Target, an Rrf2 family transcriptional regulator from unclassified Spirochaetota: MKMPTKLRYGLRFMANIAEYYGRNELISISHIAEEEQISNKYLEQIISSFVKAGFIKGNRGKGGGYKLIKDPKKISIYDISSALGEDMTFVPCVRGVKNCYRKAKKRCAVGDFWHEMSDQVVDLMKNRSLNDLLVKN

Starting design, a 91-residue minibinder: SEKEERLKLYEEESKEQVEEMERLAEAAMKAKTKEEFMQLMQQMFMMFFQELLFGKPEAKDAGANKVADERMDKEEKILKEVMKELVERYG

Here is the predicted structure of the unmutated complex.
């Protein structure tokens, strides 16, 4: 059973760095992590995931930093979750009946419930963008 | 100060949210039918994810982030226990 444990921190990170989109400067990762209280446990994973997804670019080290390189209006919450590896399946059978820990040959009512819940959460995430999370002046 | 008053209000709201999640979890554990259990589980799930995805981040407020993290950690733990029970009872 799997909950999206690092999504909370990834959303805070991306919302923070997106405030600087379009500026000609790199933002220190440690500054964002301290400012947003992002867990060190997830910081390395978050950076790696978002670089691989093409959302941020930059380098580590003294004097380094990152910037958002994709338009926050074009990054959905679902894209952020996907980049972090959070697939909203919750239980194995959502990926297919053959993955049921009970070895069921057909979907059961509980499996149908999890499919519906997964679809509802995914729909929520696809209908909002990173731009929708930005603090308005 | 205004910042201290807003944080206090946020702490109180967060306690109320955790308490509501706890009440829903208790009701789910006492549910007499699979359908009742699943309806309560759905309500808890959507409450959790709406808070996760659309919760009011006071931008760059370390105190508010700490309160939110503690609340979300408590709610996640509660939700996982109820999810485990659903799977154990009904598969």
């Amino acid at each position: 059973m799997k909950m999206p444990t690092k999504l909370r921190y990834g959303l805070r990170f991306m919302a923070n760095i997106a405030e600087y989109y379009g500026r000609n400067e790199l933002i220190s990762i440690s500054h964002i992590a301290e400012e947003e209280q992002i867990s060190n446990k997830y910081l390395e994973q978050i950076i790696s995931s978002f670089v691989k997804a093409g959302f941020i670019k930059g380098n580590r080290g003294k004097g380094g930093g990152y910037k958002l390189i994709k338009d926050p209006k074009k990054i959905s919450i679902y894209d952020i979750s996907s980049a972090l590896g959070e697939d909203m399946t919750f239980v194995p059978c959502v990926r297919g009946v053959k993955n049921c820990y009970r070895k069921a040959k057909k979907r059961c009512a509980v499996g149908d419930f999890w499919h519906e819940m997964s679809d509802q959460v995914v729909d929520l995430m696809k209908n909002r963008s990173l731009n929708d999370l930005l603090v308005k002046n | 100060s205004e910042k201290e008053e807003r944080l206090k209000l946020y702490e109180e709201e967060s306690k109320e949210q955790v308490e509501e999640m706890e009440r829903l979890a208790e009701a789910a554990m006492k549910a007499k039918t699979k359908e009742e259990f699943m309806q309560l589980m759905q309500q808890m799930f959507m409450m959790f994810f709406q808070e996760l995805l659309f919760g009011k981040p006071e931008a760059k407020d370390a105190g508010a982030n700490k309160v939110a993290d503690e609340r979300m950690d408590k709610e996640e733990k509660i939700l996982k226990e109820v999810m485990k029970e659903l799977v154990e009872r009904y598969g």

The site had a hydrophobic part and a polar part. Binder helix 2 lay along target Met3, Phe90, Phe113, Trp114, Met117, Val121 and Leu124. The following loop and the beginning of helix 3 met target Arg8, Arg12, Glu19, Glu36 and Gln37, and the rest of helix 3 ran back past the target's N-terminus toward Trp114. All structures and binding effects described here were predicted by computation, and none was measured experimentally. Each design was made by mutating the parent, meaning the best binder so far, and was compared with it.

The first design combined p.Asp69Leu and p.Val87Ala in helix 3. Asp69 had formed salt bridges with target Arg8 and Arg12, while Val87 had no stable contact. Predicted affinity decreased, and the parent was kept. Leu69 rested against target Tyr9, Arg12 and Gln37, and Ala87 only grazed Tyr101 and Arg102. Losing the charge pairs was a plausible cause, although the two mutations were not separated.

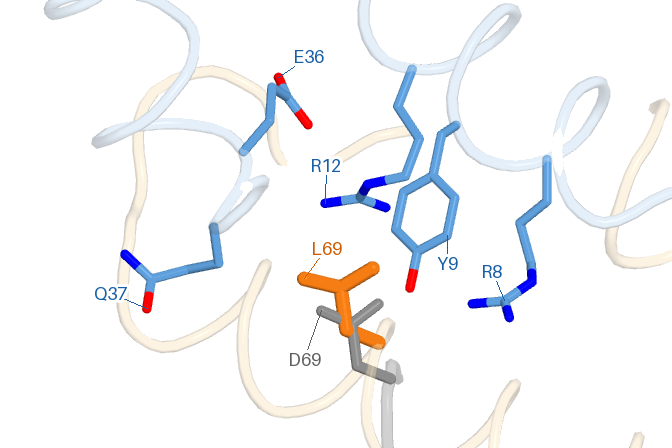
Close-up of p.Asp69Leu near target Arg8, Arg12 and Gln37, with the old side chain in gray, the new one in orange and target residues in blue. Throughout, dashed lines are the polar contacts of just the one model drawn; the text counts only contacts that most of the models share.

Next, p.Asp69Glu lengthened the same arginine-bound acid, while p.Lys80Thr shortened a helix 3 residue that lay against target Met3. The modelled interaction got weaker, and neither mutation was retained. Glu69 made only marginal contact with target Arg8, Tyr9 and Arg12, as did Thr80 with Met1. A negative charge alone therefore seemed insufficient to preserve the salt bridges, though Thr80 may have shared the cost.

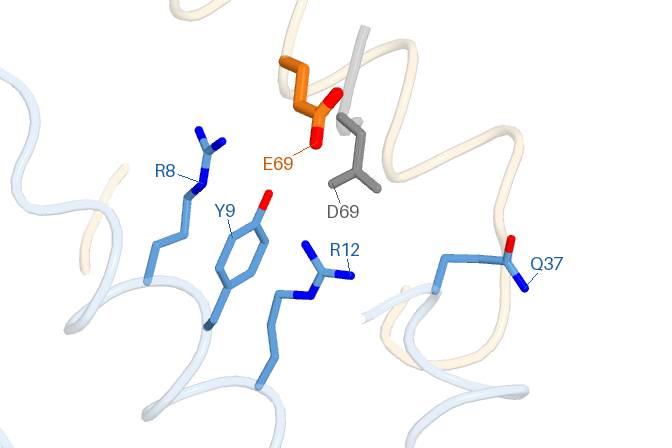
The p.Asp69Glu mutation beside target Arg8, Tyr9 and Arg12.

In helix 2, p.Phe45Asp replaced a ring that contacted target Phe90, Trp114 and Met117. This design was predicted to bind far more weakly and was discarded. No reliable bound arrangement emerged. The likely explanation was that aspartate removed a large nonpolar surface and put a charge where shedding its water would be costly.

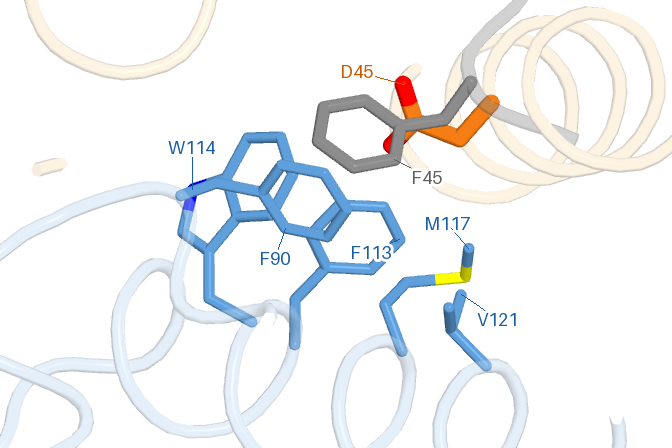
The p.Phe45Asp mutation with target Phe90, Trp114 and Met117.

The mutation p.Asn65Gln extended a helix 3 amide that touched target Arg12, Glu36 and Gln37 and hydrogen-bonded to the side chain and backbone of Glu36. Predicted affinity was essentially unchanged, so the parent stayed. Gln65 still touched target Arg12 and Gln37 but made neither hydrogen bond, suggesting that those bonds contributed little net stability.

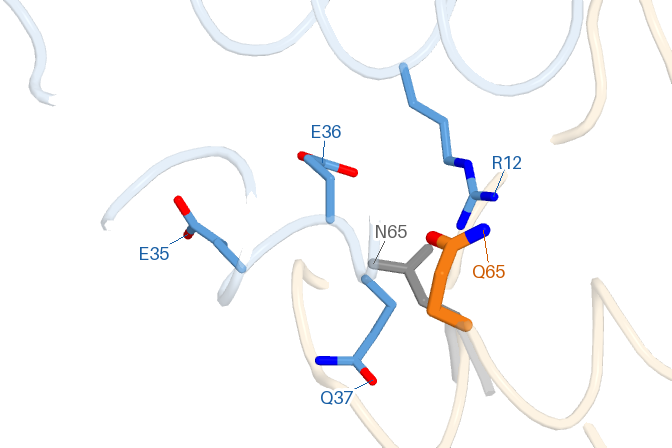
Target Arg12, Glu36 and Gln37 around p.Asn65Gln.

Further along helix 3, p.Leu79Val trimmed a side chain that only brushed target Met3. The modelled interaction remained about as strong, and the mutation was not adopted. Val79 had no persistent target contact, consistent with leucine having supplied little to lose.

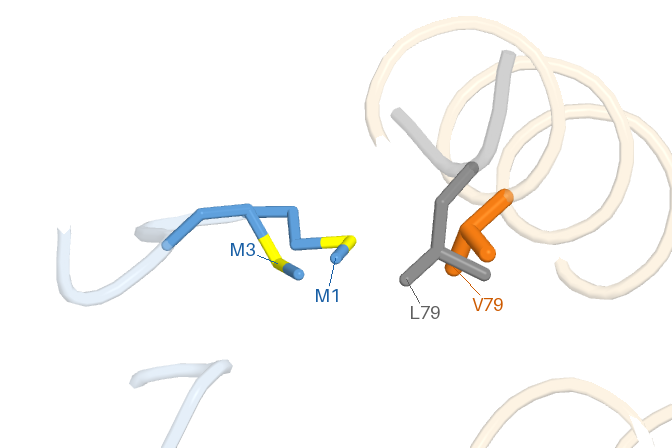
The p.Leu79Val mutation near target Met1 and Met3.

Another helix 3 design paired p.Asn65Glu, at the residue bonded to target Glu36, with p.Lys84Leu, at one without a stable contact. Predicted affinity decreased sharply, and both were dropped. The binder could not be placed with confidence. Repulsion between Glu65 and target Glu35 and Glu36 was a reasonable inference, but an effect of Leu84 could not be excluded.

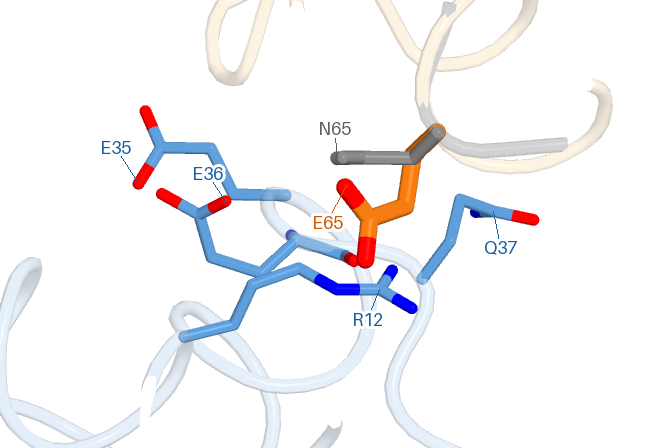
The p.Asn65Glu variant laid onto the parent's pose, with target Arg12, Glu35 and Glu36.

With p.Leu52Lys, a positive charge replaced a helix 2 leucine that leaned on target Arg8. The modelled interface deteriorated, and leucine was kept. Lys52 hydrogen-bonded to the backbone of target Pro4 but sat close to Arg8, and binder Leu53 lost its contacts with target Leu124 and Met125. Like-charge repulsion and disturbed packing probably outweighed the new bond.

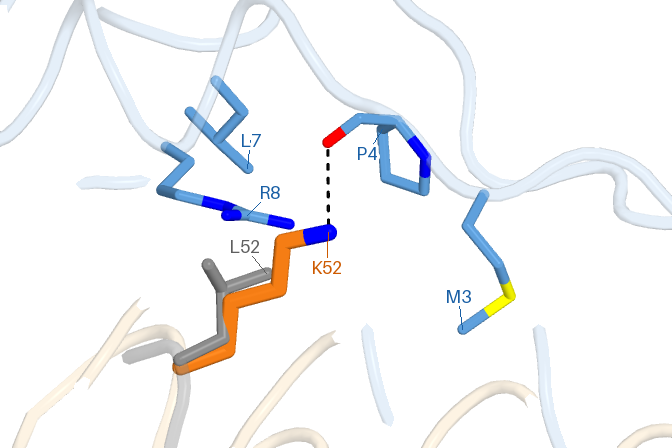
The p.Leu52Lys mutation with target Pro4, Leu7 and Arg8.

The mutations p.Met38Lys and p.Asp69Tyr altered a helix 2 contact with target Phe113 and the helix 3 partner of target Arg8 and Arg12. The design was predicted to bind more weakly and was set aside. Lys38 formed a salt bridge with target Glu116, and Tyr69 hydrogen-bonded to target Arg12 and Glu36. Together these polar contacts apparently failed to repay the lost packing and arginine pairing.

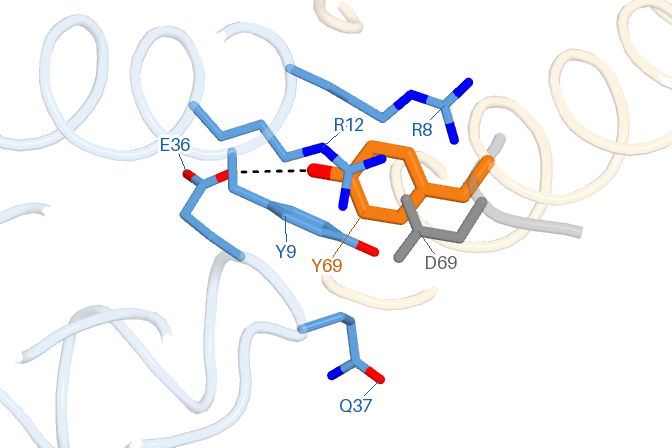
Target Arg8, Arg12, Glu36 and Gln37 around p.Asp69Tyr.

Near the end of helix 3, p.Val87Glu placed an acid where valine had made no stable contact. Predicted affinity increased, and this design became the parent. Glu87 formed a salt bridge with target Arg102 and both touched and hydrogen-bonded to Tyr101. Binder Phe45 and Phe49 also gained contacts with target Met3 and Met88, respectively. The longer, charged side chain appeared to extend the interface to a polar patch that valine could not engage.

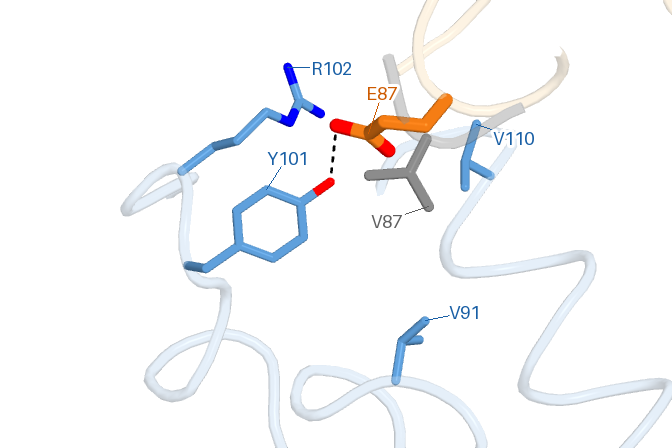
The p.Val87Glu mutation with target Tyr101 and Arg102.

In the binder loop, p.Lys60Glu reversed the charge of a residue that paired with target Glu19, hydrogen-bonded to Tyr20 and touched Glu35. Predicted affinity hardly moved, and Lys60 was retained. Glu60 merely skimmed target Glu35. The lysine's contacts thus seemed dispensable, perhaps because water competes well for polar groups on a loop.

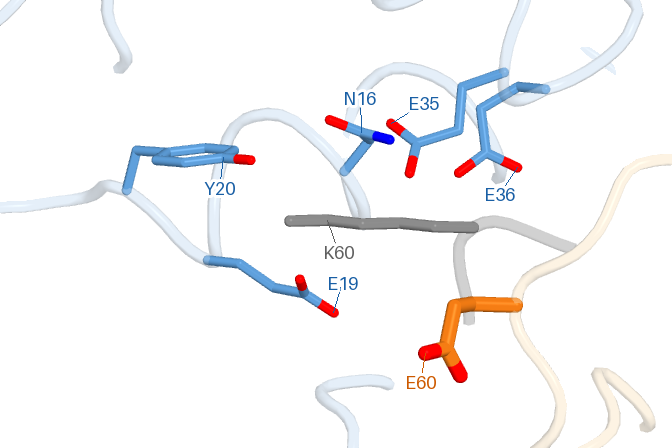
The p.Lys60Glu mutation near target Glu19, Tyr20 and Glu35.

The pair p.Asp69Pro and p.Glu87Asn replaced two helix 3 acids, the first bound to target Arg8 and Arg12 and the second to Tyr101 and Arg102. The modelled interaction got much weaker, and the parent stood. Pro69 scarcely reached its two arginines, while Asn87 hydrogen-bonded to target Trp114. Salt bridges were lost at both positions, and proline may also have distorted the helix.

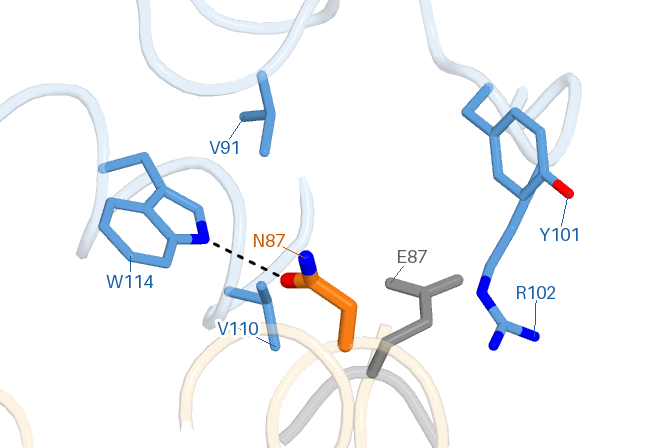
Target Tyr101, Arg102 and Trp114 around p.Glu87Asn.

The next design carried p.Lys56Asn in the loop and p.Leu79Trp in helix 3, where the old residues lightly touched target Leu133 and Met3, respectively. The modelled interface deteriorated greatly, and both were rejected. Asn56 had no lasting contact, whereas Trp79 reached target Met1, Phe113 and Trp114. Binder Met41, Gln42 and Phe49 lost interactions with target Trp114, Gln120 and Phe90, so the bulky indole may have crowded helix 2, though its effect was not isolated.

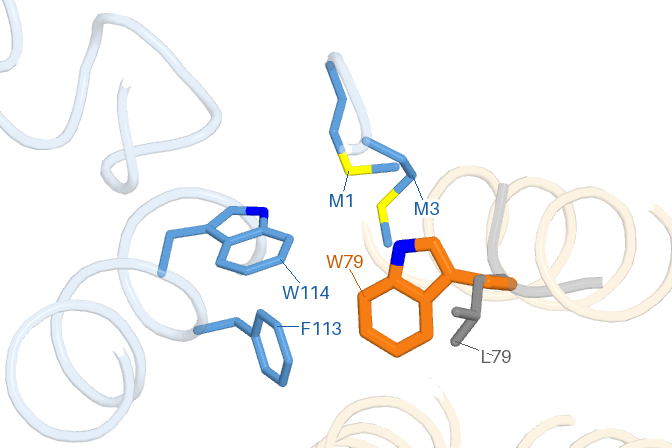
The p.Leu79Trp mutation with target Met1, Phe113 and Trp114.

Two helix 2 rings were exchanged in p.Phe49Met and p.Phe54Glu. Phe49 had contacted target Met3, Pro4, Met88, Phe90 and Val121, and Phe54 had contacted target Leu124 and Arg128. The design was predicted to bind about as tightly as the parent, which was kept. Met49 retained only target Val121, and Glu54 grazed Arg128 and Leu133. New contacts from binder Phe45 and Met46 to target Val121 may have compensated.

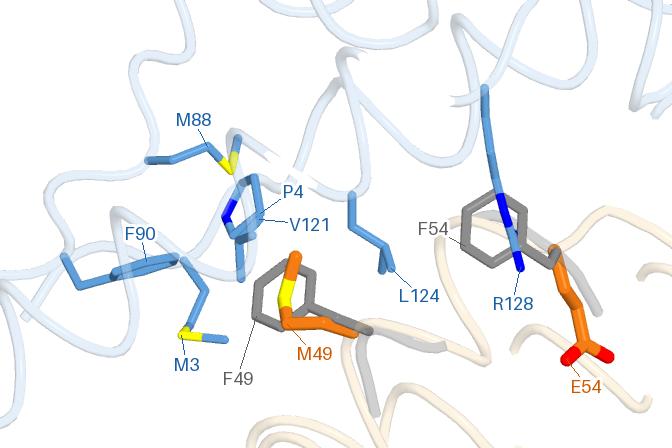
The p.Phe49Met and p.Phe54Glu mutations with target Phe90, Val121, Leu124 and Arg128.

The same two rings, with the same target partners, were enlarged by p.Phe49Tyr and p.Phe54Trp. Predicted affinity stayed level, and the parent was unchanged. Tyr49 kept most of the old contacts, exchanging target Met3 for Met125, and Trp54 lay against target Arg128. Larger aromatics appeared to fit without offering a net advantage.

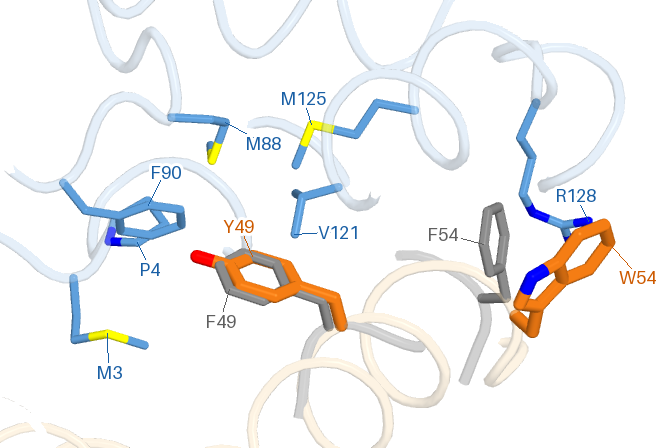
The p.Phe49Tyr and p.Phe54Trp mutations with target Phe90, Val121, Met125 and Arg128.

In another pairing, p.Phe49Leu changed the ring lying between target Pro4, Phe90 and Val121, and p.Ala59Val enlarged a loop residue that touched target Val135. Predicted affinity decreased steeply, and neither was carried forward. Leu49 contacted only target Val121, and Val59 had no stable partner. Since Met49 had been tolerated with equally limited contact, lost packing at position 49 did not explain the result. Leucine's branched shape or valine's effect on the loop remained possibilities.

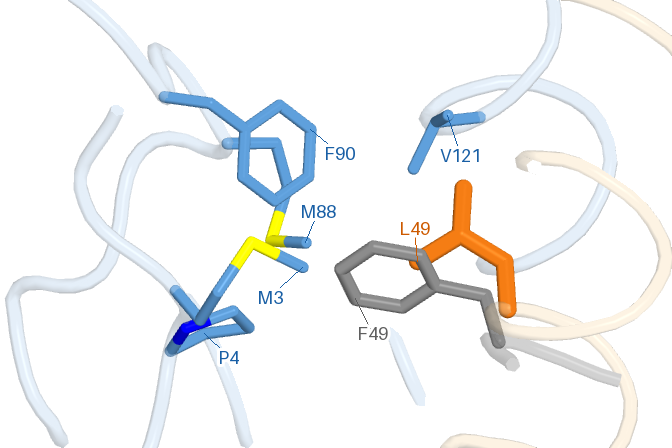
Target Pro4, Met88, Phe90 and Val121 around p.Phe49Leu.

The helix 2 mutations p.Met41Ile and p.Phe48Met were made together. In this parent, Met41 lay against target Phe113 and Trp114, and Phe48 against target Met3. The modelled interaction became far weaker, and the design was discarded. Met48 still reached target Met3, but Ile41 kept only Phe113, and binder Leu86 also lost target Trp114. A shorter, branched residue may have fitted the aromatic pair poorly, although Met48 could also have contributed.

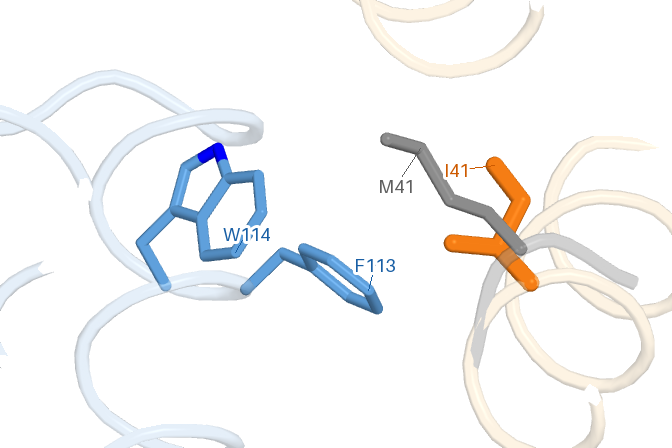
The p.Met41Ile mutation beside target Phe113 and Trp114.

On its own, p.Met41Arg changed that same neighbor of target Phe113 and Trp114. The design was predicted to bind much more weakly, and methionine stayed. No dependable complex was obtained. As at position 45, a charged group was probably incompatible with this hydrophobic surface.

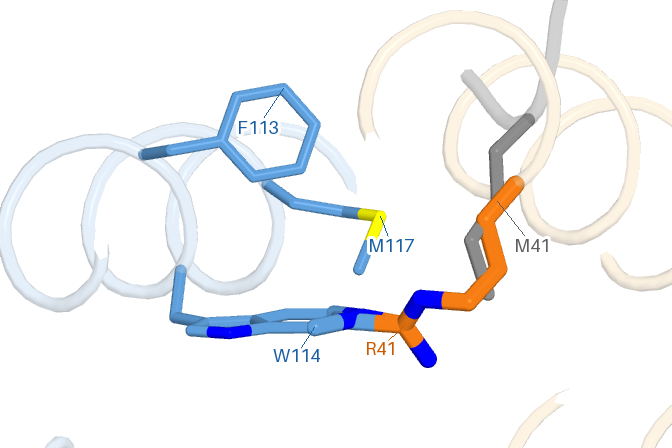
The p.Met41Arg mutation with target Phe113, Trp114 and Met117.

In helix 3, p.Glu76Ile replaced an acid that touched target Met3 and, in this parent, formed a salt bridge with Arg8. Predicted affinity decreased, and the parent was retained. Ile76 contacted target Met1 and Met3, while binder Glu87 lost its hydrogen bond to target Tyr101. The added nonpolar contact was presumably too modest to offset the polar losses.

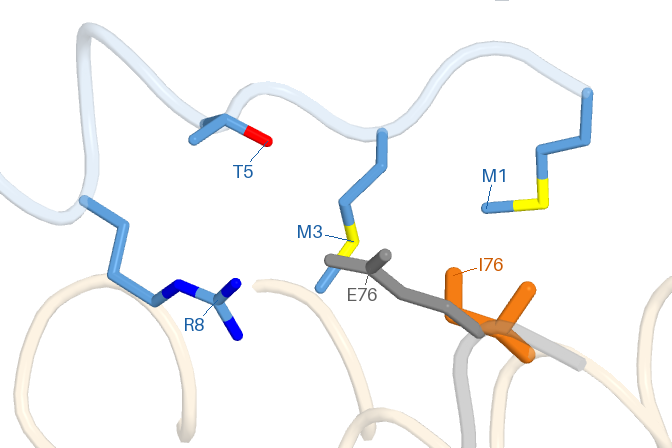
Target Met1, Met3 and Arg8 around p.Glu76Ile.

The mutations p.Asn65Val and p.Glu76Phe were combined in helix 3. Asn65 had hydrogen-bonded to target Arg12 and Glu36 and touched Gln37, and Glu76 had engaged target Met3 and Arg8. The modelled interface improved, and the design became the parent. Val65 touched only target Gln37, while Phe76 spread across target Met1, Lys2 and Met3. The ring may have covered the N-terminus better than isoleucine did, but neither mutation was tested alone, so the gain belonged to the pair.

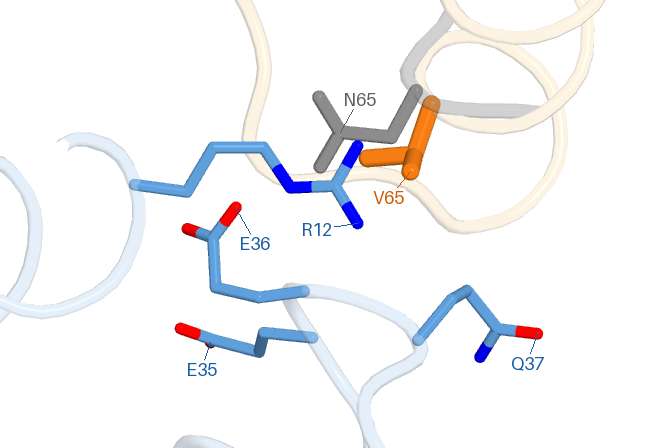
The p.Asn65Val mutation with target Arg12, Glu36 and Gln37.

This design was the best overall. It carried p.Asn65Val, p.Glu76Phe and p.Val87Glu and was predicted to bind far more tightly than the starting design, with a confidently modelled interface.

Its sequence was: SEKEERLKLYEEESKEQVEEMERLAEAAMKAKTKEEFMQLMQQMFMMFFQELLFGKPEAKDAGAVKVADERMDKEFKILKEVMKELEERYG

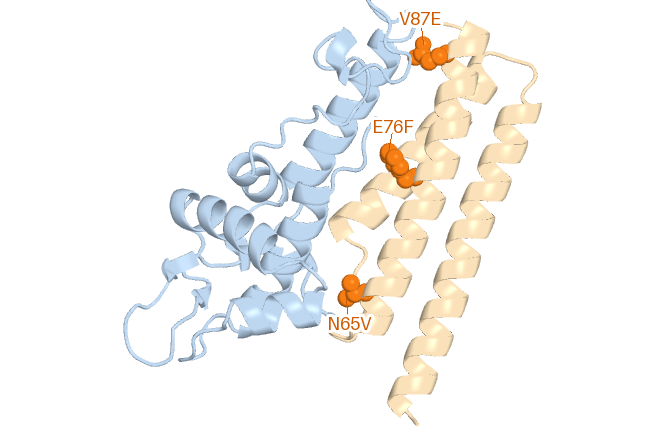
The whole final complex, with the target in pale blue, the binder in pale orange and side chains that differ from the start as orange spheres.

Overall, the predictions favored a hydrophobic helix 2 face against target Phe113, Trp114, Met117 and Val121, with methionine at binder position 41 and phenylalanine at 45. Binder positions 49 and 54 accepted some paired replacements without gain. On helix 3, they favored Asp69 opposite target Arg8 and Arg12, although every replacement there came with a second mutation. Glu87 near target Tyr101 and Arg102 was the only gain traced to a single mutation; in the final model it touched Tyr101 and hydrogen-bonded to Trp114 of the target, without the Arg102 salt bridge. Phe76 over the target's N-terminus was favored together with Val65, whereas the polar contacts of binder Lys60 and Asn65 appeared expendable.

The predictions argued against charges at binder positions 41 and 45, a positive charge at 52 beside target Arg8, and isoleucine at 76. Less certainly, because the evidence came from paired mutations, they also disfavored isoleucine at 41, an acid at 65, proline at 69, tryptophan at 79, and leucine at 49 combined with valine at 59.